Client: The target is a Bacteroidota protein, Secretion system C-terminal sorting domain-containing protein.

Target sequence: MIKKLLCVMLFLLSYGWTEAQQIATTTDNPLPLEEQLSFYPNPAKEEVQLTNTTGDLVECTVFNILGDKVVSKSLASVQTDLSLEHVPSGVYIVAFYYKGQTITERLIKE

Starting antibody Fv: VH: EVQLVESGAEVKKPGSSVKVSCMASGGIFNSYVFSWVRQAPGQGLEWMGGILLILGKTNYAQKFQGRVTITADASTSTVYMELSSLRSEDTAVYYCARANPFAPPDEPRRGLDVWGQGTTVTVSS VL: QSALTQPASLSGSPGQSITISCSGSSSDISSGYKISWYQQHPGKAPKLIIYDVSNRPSGVSDRLSGSKSGTTASLTISGLQAEDEADYYCSSSRLGLKIVFGGGTKLTVL

Consultant: All structures and binding effects here are computed predictions, not experimental findings.

Client: I number each chain sequentially, marking heavy with H: and light with L:, and leaving target residues unprefixed. What comes of H:Ser31 to Thr with H:Leu55 to Met?

Consultant: Predicted binding is greatly reduced. H:Ser31, in CDR-H1, hydrogen-bonds to Thr104 and the backbone of Thr102, while H:Leu55, in CDR-H2, rests against Ile65, Ile93 and Arg106. The variant has no reliable pose, so whether threonine's extra methyl or methionine's longer chain interferes is unclear.

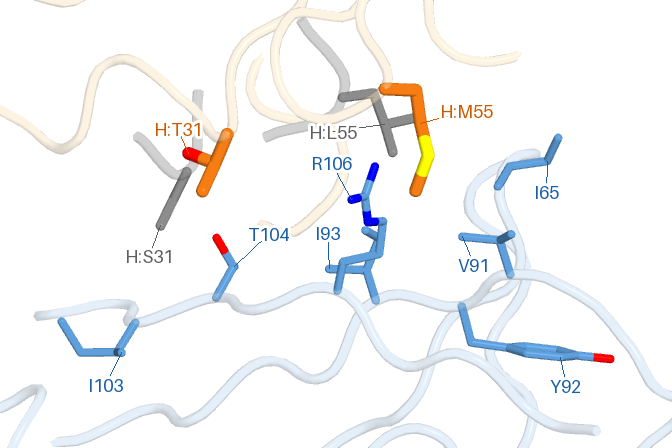
H:Ser31 to Thr and H:Leu55 to Met near Ile65, Ile93, Thr104 and Arg106, with old side chains gray, new ones orange and target residues blue. The close-ups each come from a single predicted structure, whose polar contacts are dashed; some don't hold up in repeat predictions, and the text doesn't count them.

Client: And H:Ile28 to Trp with L:Gly32 to Ser?

Consultant: The predicted effect is strongly positive, making this the best design so far. In CDR-H1, isoleucine only grazes Gln101, Thr102 and Ile103, whereas tryptophan's broad ring lies against hydrophobic Ile103. The backbone of H:Ala103 also gains a hydrogen bond to Tyr97. Neither residue at L:32 holds a contact, so tryptophan is the likelier cause, though it is not tested alone.

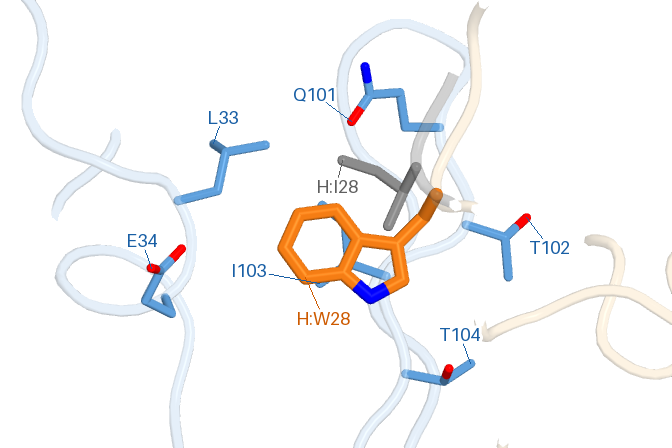
H:Ile28 to Trp, with Leu33, Glu34 and Gln101 through Thr104.

Client: What about H:Leu55 to Ile with H:Arg109 to Gly?

Consultant: Predicted binding is sharply reduced from the best design so far. Isoleucine keeps Ile93 but loses Ile65. In CDR-H3, glycine removes a positive charge near the similarly charged Lys69, but also a hydrogen bond to the Gly67 backbone. The binder shifts, breaking the H:Ala103 bond to Tyr97 and the salt bridge from H:Arg110 to Asp68. These losses may outweigh any relief from repulsion.

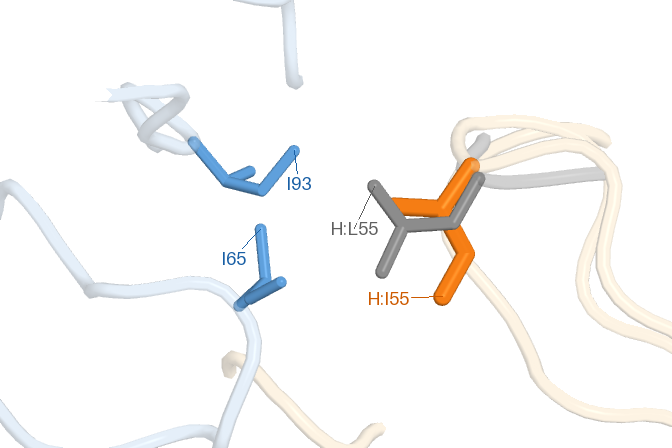
H:Leu55 to Ile beside Ile65 and Ile93.

Client: How does H:Ile54 to Thr with H:Ala103 to His fare?

Consultant: It has a large negative predicted effect. H:Ile54, in CDR-H2, covers Ile93, Thr104, Glu105 and Arg106. Threonine drops Arg106 and adds a hydrogen bond to Thr104, but its hydroxyl may suit greasy Ile93 poorly. Histidine preserves the backbone bond to Tyr97, while H:Arg110 loses its links to Gly67 and Asp68. Either replacement could be responsible.

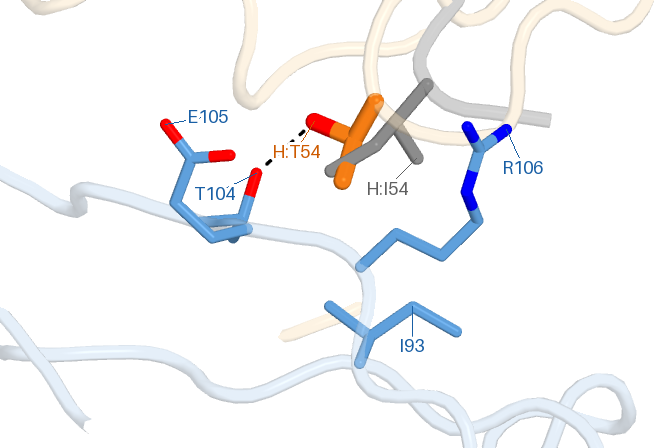
H:Ile54 to Thr among Ile93, Thr104, Glu105 and Arg106.

Client: Suppose we combine H:Ile54 to Arg and H:Leu55 to Phe?

Consultant: Predicted binding is heavily reduced. Both original side chains lean on Ile93, and the variant finds no dependable placement. A long positive side chain near Arg106, alongside a bulky ring, plausibly fits this patch badly.

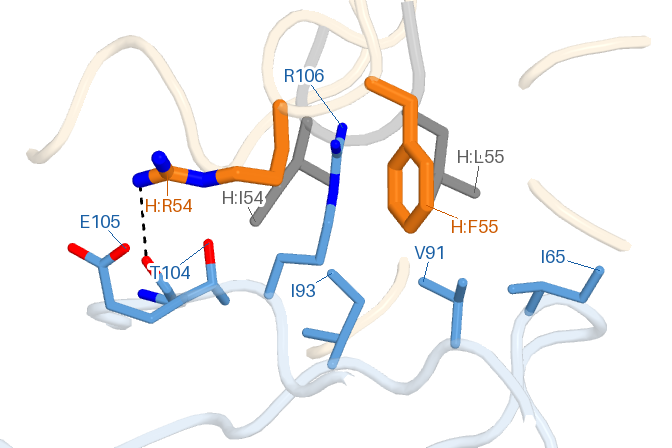
H:Ile54 to Arg and H:Leu55 to Phe near Ile65, Val91, Ile93 and Arg106.

Client: What happens with H:Ile54 to Val and H:Gly56 to Asp?

Consultant: Predicted binding is improved, and this becomes the best design so far. Valine, smaller but still hydrophobic, keeps Ile93, Thr104 and Glu105, and trades packing against Arg106 for a hydrogen bond from its own backbone. Glycine has no lasting contact, while aspartate just brushes Arg106. Their opposite charges may help, but the two replacements' contributions cannot be separated.

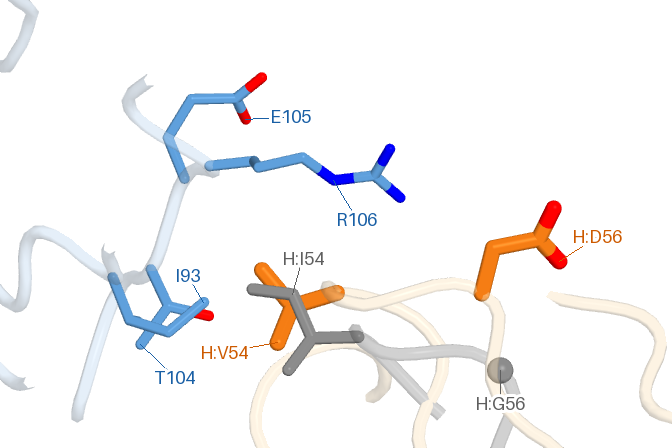
H:Ile54 to Val and H:Gly56 to Asp, with Ile93, Thr104, Glu105 and Arg106.

Client: And H:Leu55 to Tyr with H:Asn100 to Gln?

Consultant: The predicted effect is strongly negative. Leucine now touches Ile93 and bonds to Arg106 through its backbone, and H:Asn100, in CDR-H3, both contacts and hydrogen-bonds to Thr102. The variant's pose is uncertain. Both replacements are larger and might crowd these sites.

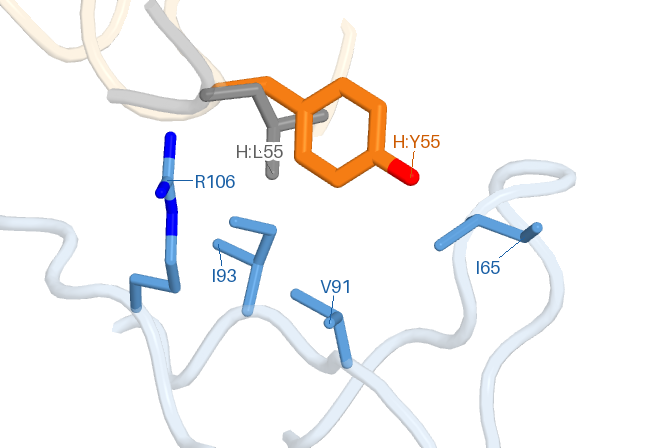
H:Leu55 to Tyr near Ile65, Val91, Ile93 and Arg106.

Client: In the light chain, what about L:Ser31 to Asp with L:Leu95 to Pro?

Consultant: Here predicted binding is reduced. Neither residue at L:31, in CDR-L1, engages the target steadily. L:Leu95, in CDR-L3, skims Ile65, Leu66 and Gly67. Proline loses that touch, and neighboring L:Arg94 comes away from Leu66, perhaps because proline constrains the loop.

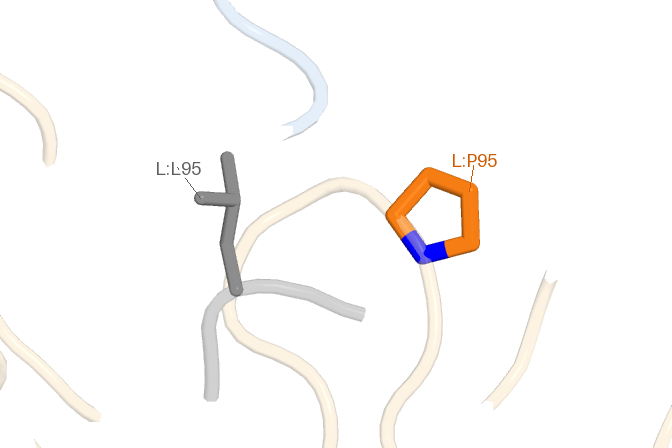
L:Leu95 to Pro, with the old binder overlaid on the new pose and no target residue near enough to draw.

Client: How about H:Leu55 to Phe with H:Asp56 to Glu?

Consultant: That pair has a large negative predicted effect. Phenylalanine reaches Ile65, Val91, Ile93 and Arg106, but leucine's backbone bond to Arg106 disappears, and glutamate loses aspartate's faint contact there. H:Val54 also leaves Thr104, and L:Arg94 leaves Leu66. The ring's wider reach may come at its neighbors' expense.

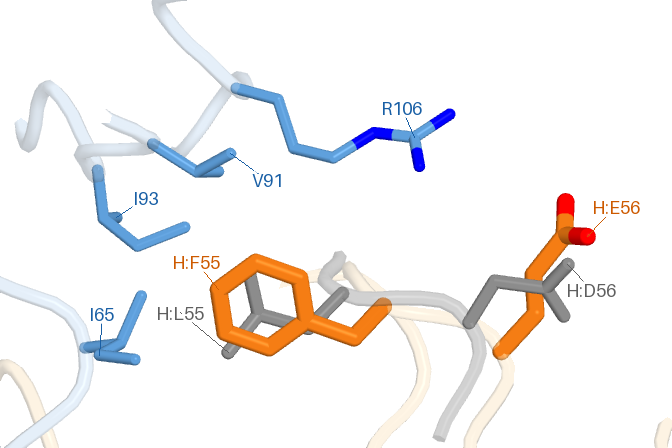
H:Leu55 to Phe and H:Asp56 to Glu, with Ile65, Val91, Ile93 and Arg106.

Client: What do H:Phe34 to Tyr and H:Arg110 to Asn do?

Consultant: They improve predicted binding, giving a new best design so far. Neither ring at H:34, in CDR-H1, holds a target contact. Asparagine gives up arginine's hydrogen bond to the Gly67 backbone and its salt bridge with Asp68. The contacts do not explain the gain, though those links are evidently dispensable here.

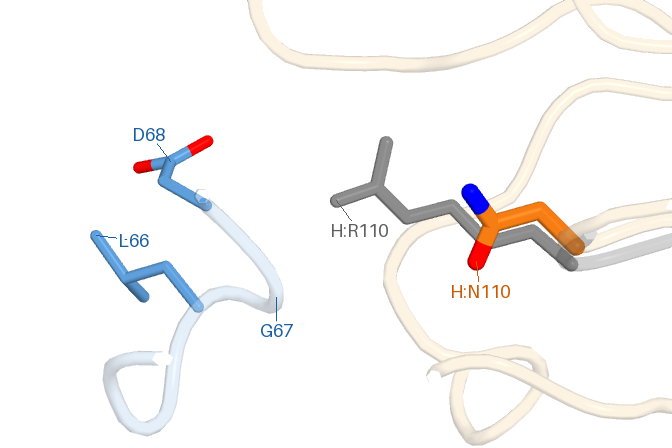
H:Arg110 to Asn near Leu66, Gly67 and Asp68.

Client: And H:Ser31 to Asp with H:Leu55 to Ile?

Consultant: Predicted binding is much reduced. Serine nestles against Thr102 and Thr104, bonding to both backbones and the Thr104 side chain, while leucine meets Ile93. No trustworthy pose emerges afterward. Aspartate adds charge and cannot donate hydrogen bonds as serine's hydroxyl does, though isoleucine's different branching could also matter.

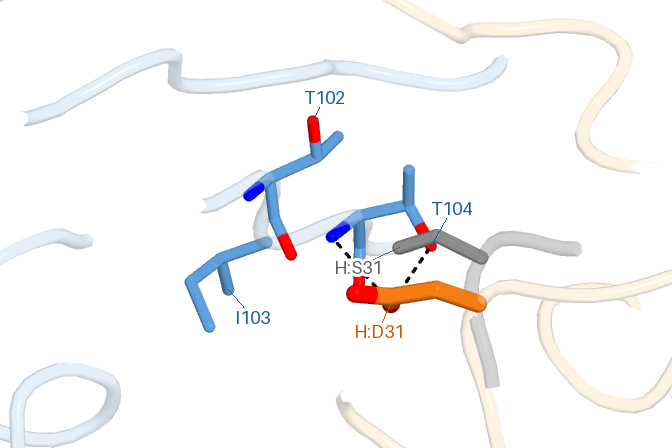
H:Ser31 to Asp beside Thr102, Ile103 and Thr104.

Client: What about H:Ser31 to Ala with H:Asn100 to Asp?

Consultant: The predicted effect is markedly negative. Both original residues hydrogen-bond to Thr102, and the variant cannot be placed with confidence. Alanine lacks the hydroxyl and aspartate swaps an amide for a charge, so losing hydrogen-bond donors is a plausible cause.

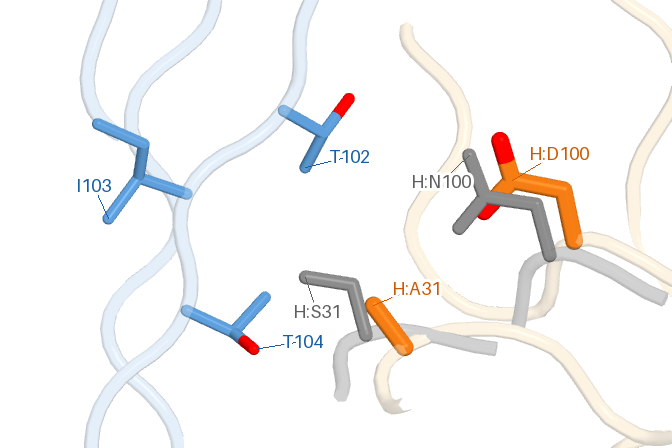
H:Ser31 to Ala and H:Asn100 to Asp, with Thr102, Ile103 and Thr104.

Client: How do H:Phe102 to Leu and H:Pro105 to Arg turn out?

Consultant: Predicted binding is greatly reduced. In CDR-H3, phenylalanine sits against Phe63, Ile93 and Thr104, its backbone bonded to Tyr97, while proline grazes Lys69. With no settled pose, I can only suggest that leucine underfills the site, or that arginine loosens the loop and repels Lys69.

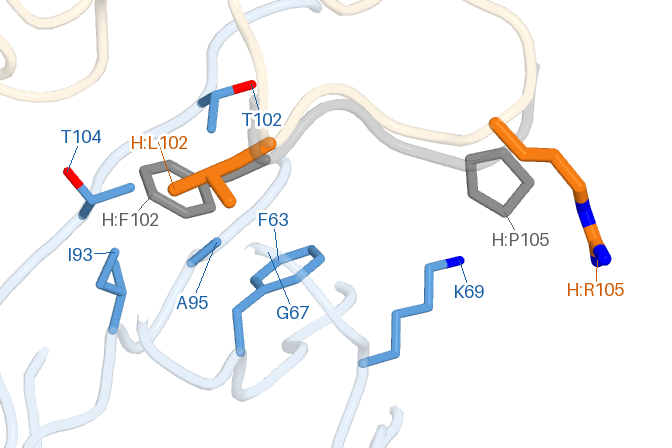
H:Phe102 to Leu and H:Pro105 to Arg near Phe63, Lys69, Ile93 and Thr104.

Client: And H:Asn30 to Phe with H:Tyr32 to Arg?

Consultant: The result is a strongly negative predicted effect. These CDR-H1 residues only lightly touch Thr104 and Thr102, respectively, and the variant's placement is unreliable. Such faint contacts explain little, but changing both neighbors of H:Ser31 might disturb its hydrogen bonds.

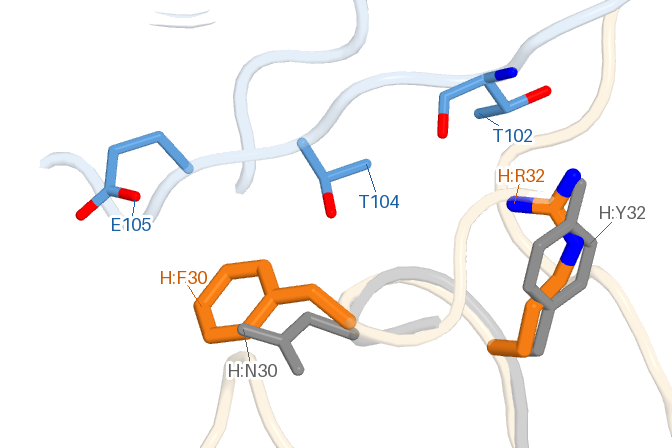
H:Asn30 to Phe and H:Tyr32 to Arg, overlaid on the earlier design's pose beside Thr102, Thr104 and Glu105.

Client: Which design is best overall?

Consultant: The one carrying H:Trp28, H:Tyr34, H:Val54, H:Asp56, H:Asn110 and L:Ser32. Its predicted binding is greatly improved over the start, with a confidently modelled interface.

Final sequence: VH: EVQLVESGAEVKKPGSSVKVSCMASGGWFNSYVYSWVRQAPGQGLEWMGGILLVLDKTNYAQKFQGRVTITADASTSTVYMELSSLRSEDTAVYYCARANPFAPPDEPRNGLDVWGQGTTVTVSS VL: QSALTQPASLSGSPGQSITISCSGSSSDISSSYKISWYQQHPGKAPKLIIYDVSNRPSGVSDRLSGSKSGTTASLTISGLQAEDEADYYCSSSRLGLKIVFGGGTKLTVL

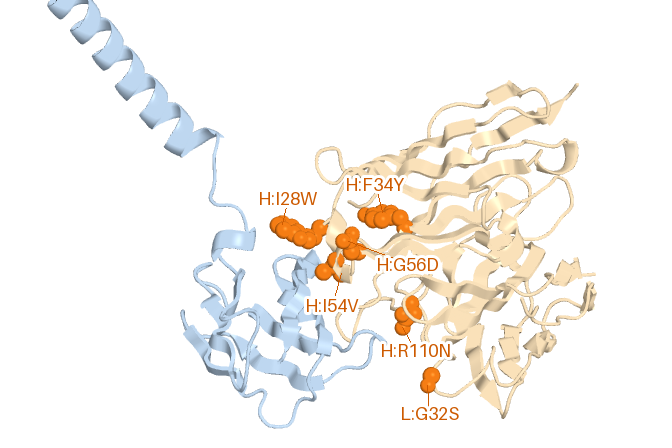
The whole final complex, target pale blue and binder pale orange, with side chains that differ from the start as orange spheres.

Client: What does this target want from a binder?

Consultant: The predictions favor hydrophobic cover of its strands, combined with hydrogen bonds to Thr102 and Thr104. Aromatic rings suit H:28, where tryptophan finally meets Leu33, Glu34 and Ile103, and H:102, over Phe63, Ile93 and Thr104. Compact aliphatic side chains, H:Val54 and H:Leu55, suit Ile93. Small neutral hydrogen-bond donors, H:Ser31 and H:Asn100, serve the threonines. Around these, H:Pro104 meets Tyr97, H:Arg109 bonds to the Gly67 backbone, and L:Leu95 covers Leu66.

Since replacements come in pairs, individual blame is tentative. Still, the predictions argue against polar or charged residues at H:54, proline at L:95, and replacing H:Ser31, H:Leu55, H:Asn100 or H:Phe102, even with close chemical relatives.